Biochemist: Let's begin with the surface the binder covers. It is a patch formed by several strands, the short helix near the target's C-terminal end and a few loop residues beside them. The target is a Peptidase A2 domain-containing protein from Alphaproteobacteria, and the binder is an 81-residue minibinder.
Target sequence: MRALTVLFAIVLSGCASQVLNSYVGKPVTEAMLDYGAPSNVIDLEDGRRAYQWTIHDTGTVAVPTTSTATVYGAGGTATAFGQSTSYVPYSETCVYTLTASQQGKAWIVDGFRKPRLACE
Starting design: PSKEETLEIILELKHALKRDPSDKMVEKVANMLKELLKNDPELKKIVEEMIKNLKLMKNVKDKVKYVIYIIKELIRKIEAQ

This is the structural model for those sequences.
């Protein structure tokens, strides 16, 4: 049990943050080739740029629902069980940001913003 | 575990399930969530209801999607604490 404390120390902050960090030092075009054109490009006051990809995660989740009914018959009453599926809607927007500095003609990734934890 | 440690474990469980979307991994993740959150009455209820609903499901893709949905709700609730 106490040995598991060491394992907590190596648990990383998140999968999305690891992916974003892996582009540090690379041209931002590598991320564009991997994930497509950014949704937004912002010129920062310090001369850097922020490149943002927005992912709209919308859909439904299937959740089982049970119901009961009392059935009346010649021998008395009985319980009938019904089962159906509810489709619960969800909507989430995740924004992934790389920052970059210009080096000649290329924009080289120099950092990222940590996304919201649910977006990791 | 601290709030931060709890969130890190929950994220790792989400990623483990994404890497291995199987009935065995669904069961492992569900059991680990139950143990991890057993001392928080509100979150414990959410996990117990999730486990109850999983027993009624047959499609593994639906189970995986449902567990990931619940994990995200757990994260939001823990962050709000």
């Amino acid at each position: 049990m106490r040995a598991l404390t060491v394992l907590f120390a190596i648990v990383l902050s998140g999968c999305a943050s690891q992916v974003l960090n892996s582009y540090v030092g690379k041209p931002v075009t590598e991320a564009m080739l991997d994930y497509g054109a950014p949704s937004n490009v912002i010129d920062l006051e310090d001369g850097r740029r922020a490149y943002q990809w927005t992912i709209h995660d919308t859909g439904t989740v299937a959740v089982p629902t049970t119901s009961t009914a009392t059935v009346y018959g010649a021998g008395g009453t009985a319980t009938a069980f019904g089962q159906s599926t509810s489709y619960v809607p969800y909507s989430e927007t995740c924004v992934y940001t790389l920052t970059a500095s210009q080096q000649g003609k290329a924009w080289i990734v120099d950092g990222f913003r940590k996304p919201r934890l649910a977006c990791e | 575990p601290s709030k931060e440690e709890t969130l890190e474990i929950i994220l790792e469980l989400k990623h483990a399930l994404k890497r291995d979307p199987s009935d065995k991994m669904v069961e492992k993740v569900a059991n680990m969530l139950k143990e991890l959150l057993k001392n928080d009455p509100e979150l414990k209820k959410i996990v117990e209801e999730m486990i109850k609903n999983l027993k009624l499901m047959k499609n593994v893709k639906d189970k995986v999607k449902y567990v990931i949905y619940i994990i995200k709700e757990l994260i939001r609730k823990i962050e709000a604490q």

Structural biologist: One caution first: a structure prediction model produced every pose and every binding outcome we discuss, and nothing was measured at the bench.

Biochemist: Then take helix 4 of the binder, where Lys72 forms salt bridges with the target's Asp57 and Glu92, and Arg76 forms one with Glu92. The first mutant combines lysine 72 to glycine with arginine 76 to methionine. Does it leave the binder binding better or worse than the starting design?

Structural biologist: Much worse, by prediction, so the starting design remains the working design. The model settles on no reliable pose, so there are no new contacts to read. Both mutations remove a positive charge facing target acids, which probably hurts, but the pair can't be separated.

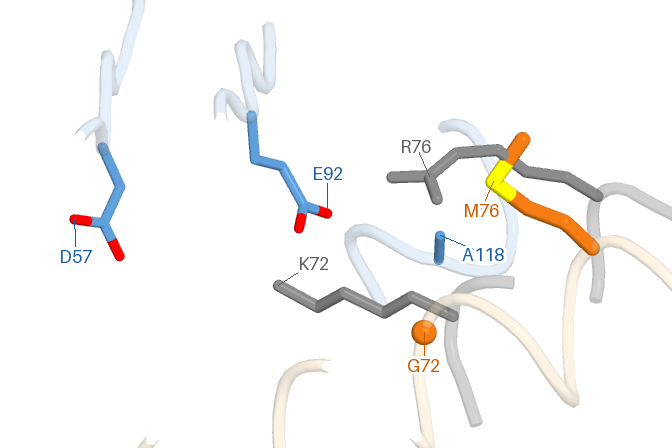
Lysine 72 to glycine and arginine 76 to methionine, near the target's Asp57, Glu92 and Ala118; old side chains gray, new ones orange, target residues blue. Each close-up shows one of several predicted models, with close polar atoms joined by dashes; only those that persist from model to model count as bonds in the text.

Biochemist: On helix 3, Asn53 packs against the target's Pro64. Is binding diminished in the asparagine 53 to glutamine mutant?

Structural biologist: Yes, it is predicted to be diminished, and the mutation is dropped. Gln53 only grazes the target's Val63 and Pro64, although the binder's Ile75 now also packs on Ala118. The longer side chain seems to fit less snugly against the proline.

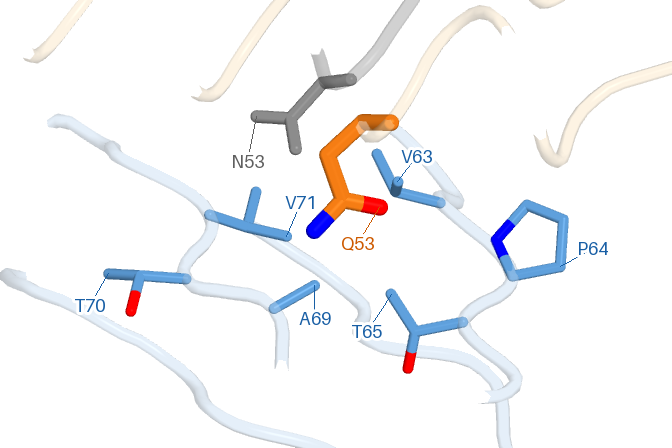
Asparagine 53 to glutamine, with the target's Val63, Pro64, Thr65, Ala69, Thr70 and Val71.

Biochemist: Lys14 on helix 1 has a side chain that hydrogen-bonds to the backbone of the target's Glu120. If lysine 14 to methionine were the only change, would binding stay the same?

Structural biologist: No, the model expects it to decrease, so Lys14 stays. Met14 makes only light contact with the target's Leu117 and Glu120. Methionine lacks lysine's charged amine, and losing that hydrogen bond is the likely cost.

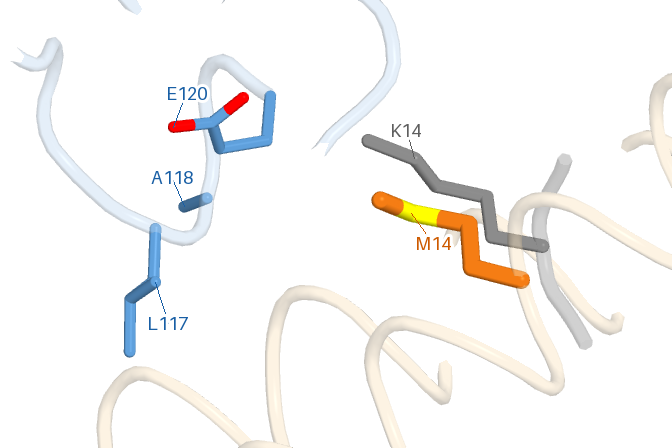
Lysine 14 to methionine, with the target's Leu117, Ala118 and Glu120.

Biochemist: Next is a double mutant. His15 on helix 1 packs on the target's Cys15, and its side chain hydrogen-bonds to the backbone of Glu120. Leu56 on helix 3 packs on Pro64, and its own backbone hydrogen-bonds to Gln83. Would histidine 15 to serine plus leucine 56 to phenylalanine bind better or worse than the working design?

Structural biologist: Worse, according to the prediction, and neither mutation is kept. Ser15 has only a slight touch on the target's Cys15, while Phe56 packs on Pro64 and Thr66. Both hydrogen bonds are gone, which may outweigh the extra packing. We can't say which mutation matters more.

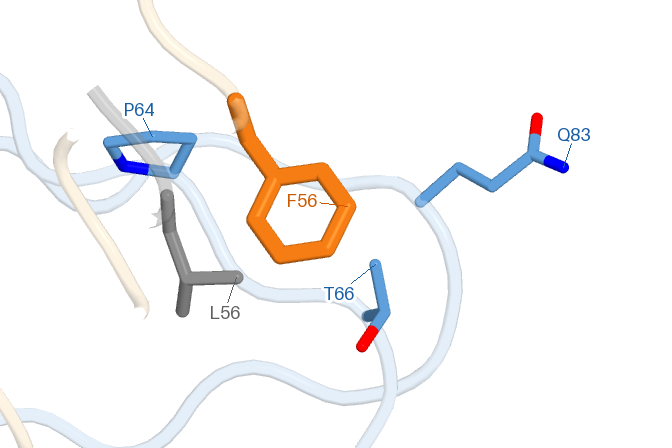
Leucine 56 to phenylalanine, with the target's Pro64, Thr66 and Gln83.

Biochemist: Leu11, also on helix 1, packs on the target's Leu117 and Glu120. Does leucine 11 to glutamine leave the binder better or worse off?

Structural biologist: Worse, in the model's estimate, so Leu11 is retained. The predicted pose is too uncertain to assign contacts to Gln11. A polar side chain is probably a poor replacement for a greasy one against Leu117.

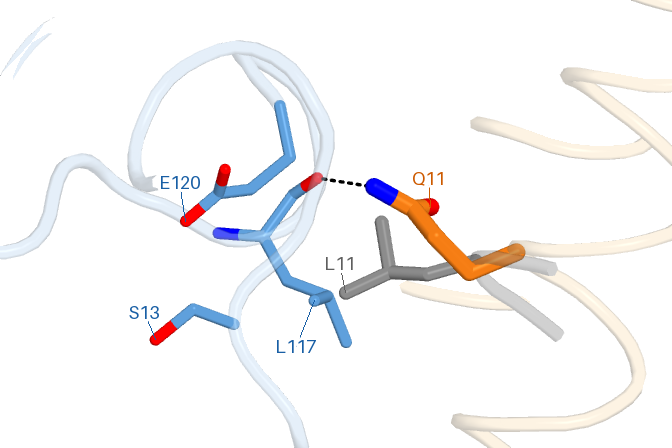
Leucine 11 to glutamine, with the target's Ser13, Leu117 and Glu120.

Biochemist: Asp62, at the start of helix 4, makes only a light contact with the target's Ala62. Is binding diminished in the aspartate 62 to glutamate mutant?

Structural biologist: No, predicted binding is essentially unchanged, and the working design stays as it is. Glu62 has the same light contact. The charge is preserved and little rests on this position, so a neutral result is unsurprising.

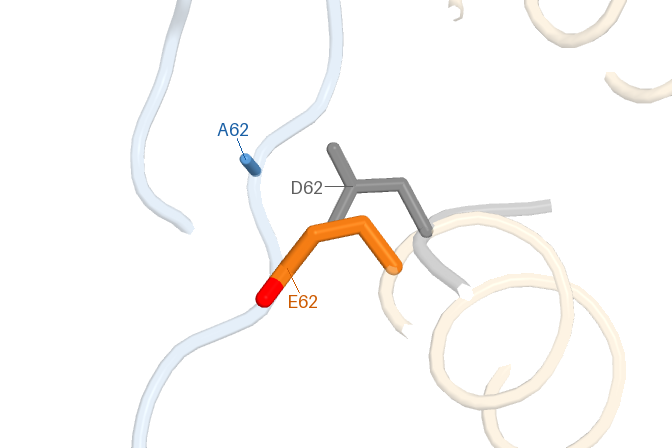
Aspartate 62 to glutamate, beside the target's Ala62.

Biochemist: Now four mutations at once: lysine 14 to glutamate, leucine 56 to proline, isoleucine 75 to leucine and arginine 76 to tyrosine. We've met three of the old residues; Ile75, on helix 4, packs on the target's Leu117. Would binding remain the same?

Structural biologist: No, a large decrease is predicted, and none of the four is carried forward. The model offers no trustworthy pose. Proline tends to disrupt helices, and two positive charges are lost, so there are several plausible culprits and no way to choose among them.

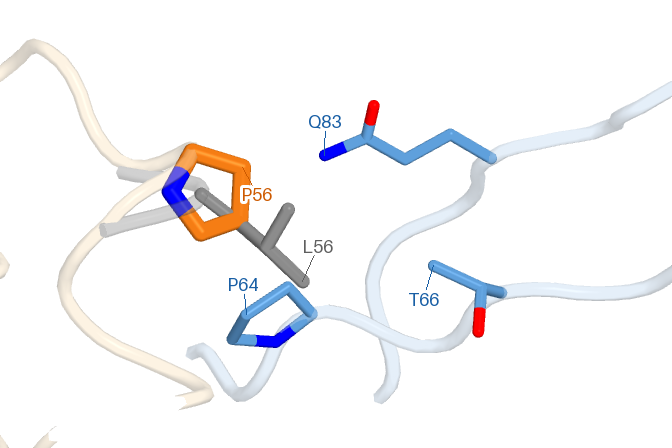
Leucine 56 to proline, with the variant laid onto the earlier design's pose, near the target's Pro64, Thr66 and Gln83.

Biochemist: Tyr69 on helix 4 packs on the target's Val61 and Tyr90. Would the tyrosine 69 to tryptophan mutant bind better or worse than the working design?

Structural biologist: Better, the model predicts, so this mutant becomes the working design. Trp69 packs on Val61, Val88 and Tyr90, and the binder's Asp62 now packs more firmly on Ala62. The larger aromatic ring system probably covers more of this greasy strand surface.

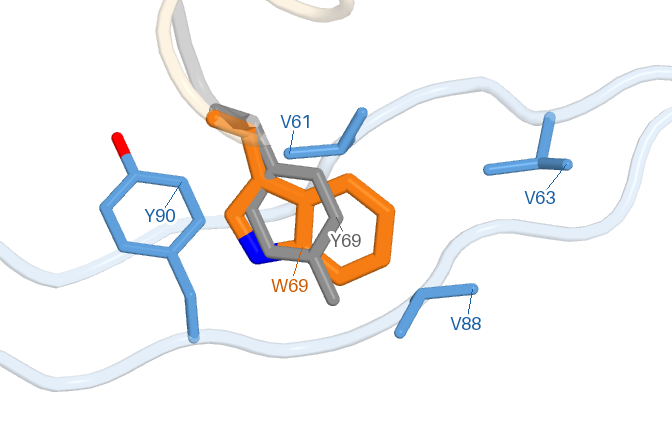
Tyrosine 69 to tryptophan, with the target's Val61, Val63, Val88 and Tyr90.

Biochemist: Building on Trp69, another set of four: leucine 7 to glutamine, glutamate 12 to tyrosine, lysine 14 to arginine and lysine 65 to glutamine. On helix 1, Leu7 packs on the target's Leu117, Glu12 has no steady contact, and Lys14 holds the Glu120 backbone. On helix 4, Lys65 packs on Tyr90, and its side chain hydrogen-bonds to the backbone of Thr60. Better or worse?

Structural biologist: Worse, by prediction, so the Trp69 design stands. Gln7 still packs on Leu117, Tyr12 reaches the target's Leu7 and Val11, and Arg14 hydrogen-bonds to the backbones of Ala118 and Glu120. But Gln65 just skims Val61 and Tyr90, and the binder's Leu11 and Ile75 both lose Leu117. Those losses may outweigh the gains, though no single mutation can be blamed.

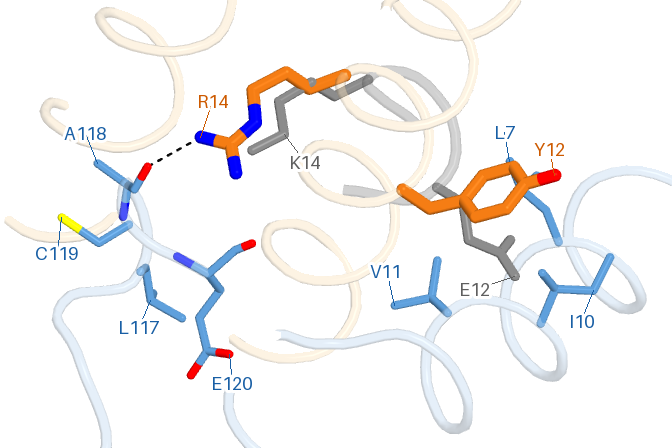
Lysine 14 to arginine and glutamate 12 to tyrosine, with the target's Leu7, Ile10, Val11, Leu117, Ala118, Cys119 and Glu120.

Biochemist: What about tryptophan 69 to glutamate with glutamate 79 to leucine? Trp69 has the three contacts you just described, and Glu79, further along helix 4, packs on the target's Leu117. Is binding diminished?

Structural biologist: Yes, severely, in the prediction, and Trp69 and Glu79 both stay. No dependable pose emerges. Putting a charge where an aromatic ring met greasy residues is a likely problem, but the change at 79 came with it.

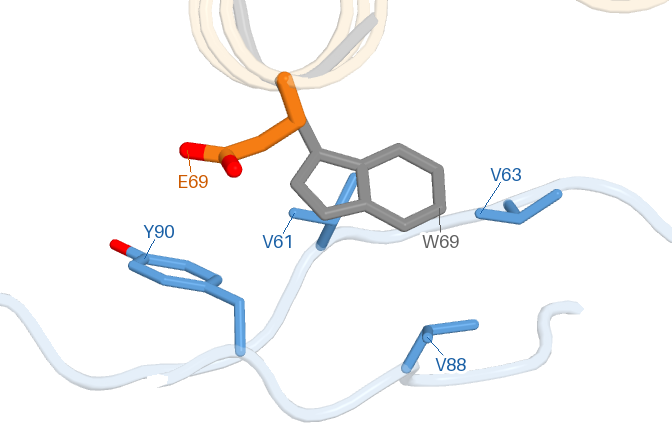
Tryptophan 69 to glutamate, with the variant laid onto the earlier design's pose, near the target's Val61, Val63, Val88 and Tyr90.

Biochemist: Then a single mutation, isoleucine 75 to glutamate, where Ile75 packs on the target's Leu117. Would binding remain the same?

Structural biologist: No, it is expected to fall sharply, so Ile75 remains. The interface can't be placed with confidence. In this sequence, swapping a greasy side chain for a charged one beside Leu117 is probably costly.

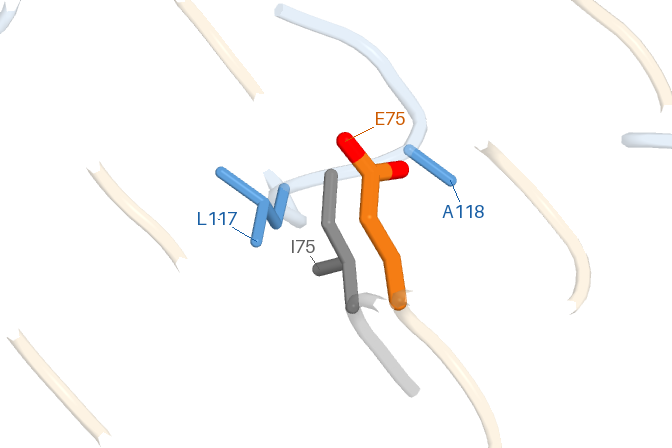
Isoleucine 75 to glutamate, with the target's Leu117 and Ala118.

Biochemist: Suppose that same mutation comes with three others: leucine 7, lysine 24 and lysine 61, all to glutamate. Leu7 and Ile75 both pack on the target's Leu117, while Lys24 on helix 2 and Lys61 on helix 4 have no steady contact. Better or worse than the working design?

Structural biologist: Better, the model says, and all four mutations are carried forward. Glu7 packs on Leu117, and Glu75 on Leu117 and Ala118. Lys14 switches its hydrogen bond from the Glu120 backbone to that of Leu117, Lys72 packs on Ala118, and Glu79 packs on Arg116. Glu75 evidently depends on its surroundings, but the contacts don't reveal which partner rescues it.

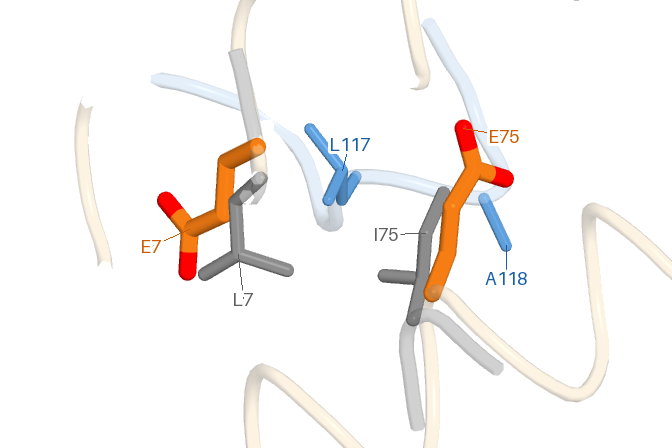
Isoleucine 75 to glutamate and leucine 7 to glutamate, with the target's Leu117 and Ala118.

Biochemist: Glu7 now packs on the target's Leu117. Does glutamate 7 to glutamine leave the binder better or worse than this new working design?

Structural biologist: Far worse, by prediction, so Glu7 is kept. Gln7 still packs on Leu117, and the one listed loss is Glu75's contact with Ala118. Glutamine is similar in size but uncharged, so the charge may matter; the contacts alone don't account for so large a drop.

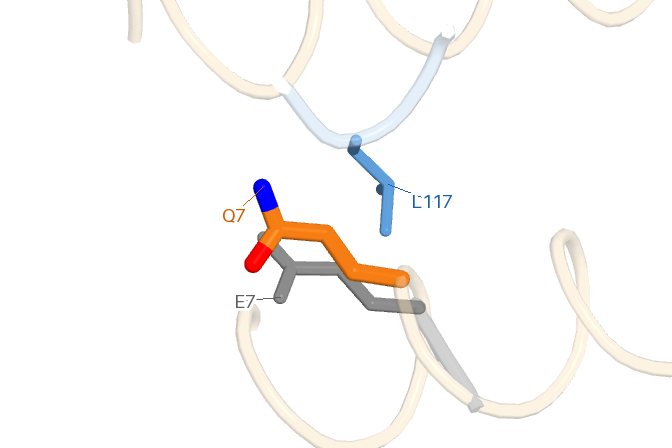
Glutamate 7 to glutamine, with the target's Leu117.

Biochemist: Another combination: lysine 34 to arginine, lysine 58 to serine, aspartate 62 to glutamate and tryptophan 69 to tyrosine. Lys34 on helix 2 and Lys58 in a loop touch nothing steadily, Asp62 packs on the target's Ala62, and Trp69 packs on Val61, Val88 and Tyr90. Is binding diminished?

Structural biologist: No, it is predicted to hold about level, and the working design is unchanged. Glu62 keeps Ala62, while Tyr69 keeps Val61 and Tyr90 but loses Val88. Tyrosine is still aromatic, which may be why little changes, though three other mutations could mask a small cost.

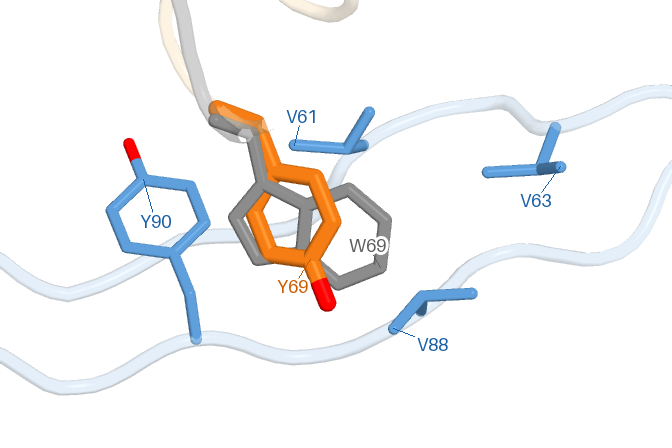
Tryptophan 69 to tyrosine, with the target's Val61, Val63, Val88 and Tyr90.

Biochemist: Back to helix 1, with glutamate 8 to arginine and lysine 14 to arginine. Glu8 packs on the target's Leu12, and Lys14's side chain hydrogen-bonds to the Leu117 backbone. Would binding remain the same?

Structural biologist: No, it is predicted to increase, and both arginines enter the working design. Arg8 has no steady contact, but Arg14 hydrogen-bonds to the backbones of Leu117 and Glu120. Lys72 loses its salt bridge with Asp57. Arginine's larger charged group may help at 14, though the two mutations weren't separated.

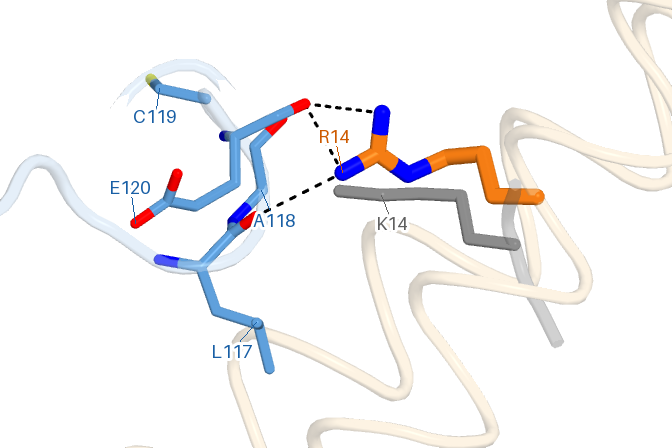
Lysine 14 to arginine, with the target's Leu117, Ala118, Cys119 and Glu120.

Biochemist: And glutamate 75 to arginine, given that Glu75 packs on the target's Leu117 and Ala118? Better or worse than the working design?

Structural biologist: Far worse, in the model's view, so Glu75 stays. The pose is too doubtful to list contacts. The mutation reverses the charge, which probably suits this setting badly.

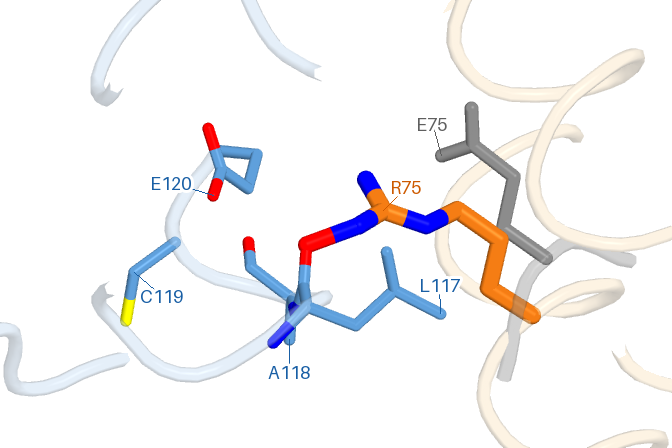
Glutamate 75 to arginine, with the target's Leu117, Ala118, Cys119 and Glu120.

Biochemist: Asp62 packs on the target's Ala62. Does aspartate 62 to tyrosine bind better or worse?

Structural biologist: Neither; the prediction puts it about equal, and Asp62 is left in place. Tyr62 also packs on Ala62. The small alanine apparently gives a bigger side chain little extra to hold.

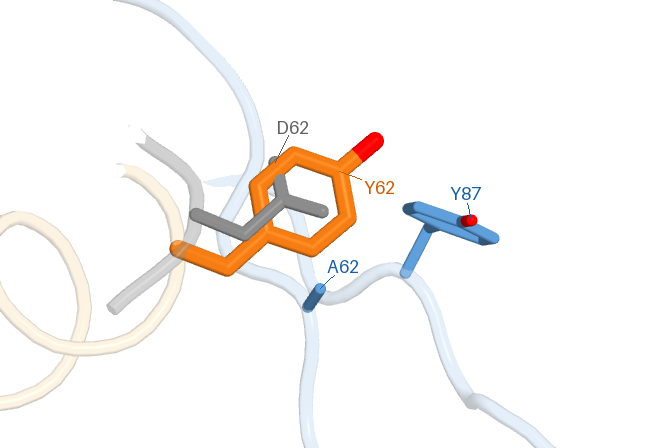
Aspartate 62 to tyrosine, with the target's Ala62 and Tyr87.

Biochemist: Now leucine 11 to histidine with arginine 14 to tyrosine. Leu11 packs on the target's Leu117 and Glu120, and Arg14 hydrogen-bonds to the backbones of those same two residues. Is binding diminished?

Structural biologist: Yes, strongly, by prediction, and both mutations are rejected. The model finds no convincing pose. The pair trades a greasy side chain for a more polar one and removes a positive charge; either could be responsible.

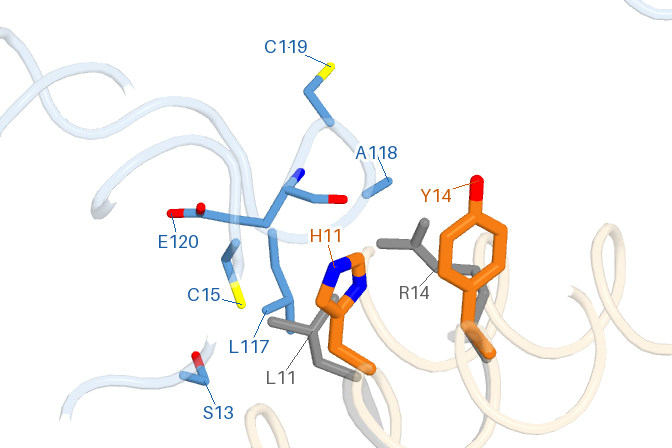
Leucine 11 to histidine and arginine 14 to tyrosine, with the variant laid onto the earlier design's pose, near the target's Ser13, Cys15, Leu117, Ala118, Cys119 and Glu120.

Biochemist: So which design comes out on top?

Structural biologist: The one carrying Glu7, Arg8, Arg14, Glu24, Glu61, Trp69 and Glu75. It is predicted to bind far better than the starting design, with a confidently modelled interface.
Final design: PSKEETERIILELRHALKRDPSDEMVEKVANMLKELLKNDPELKKIVEEMIKNLKLMKNVEDKVKYVIWIIKELERKIEAQ

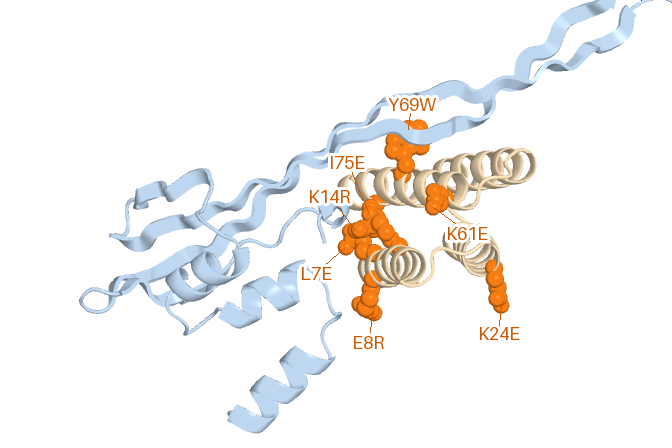
The whole final complex, target pale blue and binder pale orange, with the side chains that differ from the start as orange spheres.

Biochemist: What, then, does this target want from a binder?

Structural biologist: The predictions favor three zones. Against the target's strands, position 69 wants a large aromatic side chain: tryptophan beats tyrosine when tested alone, though the two come out level in a combination. Nearby, Asn53 is preferred to glutamine beside Pro64, and Leu56 is best left alone, since both replacements came in losing combinations.

Around the target's Leu117 to Glu120, position 11 favors a greasy leucine, and position 14 a long, positively charged side chain that reaches the backbone. Methionine is worse there, while arginine's advantage over lysine remains unproven. Glutamate suits positions 7 and 75 in the final setting, but Glu75 fails without its companions, so it shouldn't be transplanted alone.

Facing Asp57 and Glu92, Lys72 and Arg76 look worth keeping, although they were never tested separately. Position 62 is tolerant and offers little to gain. The main things to avoid are losing positive charge near the target's acids, placing polar groups at 11, and judging a mutation without regard to the sequence around it.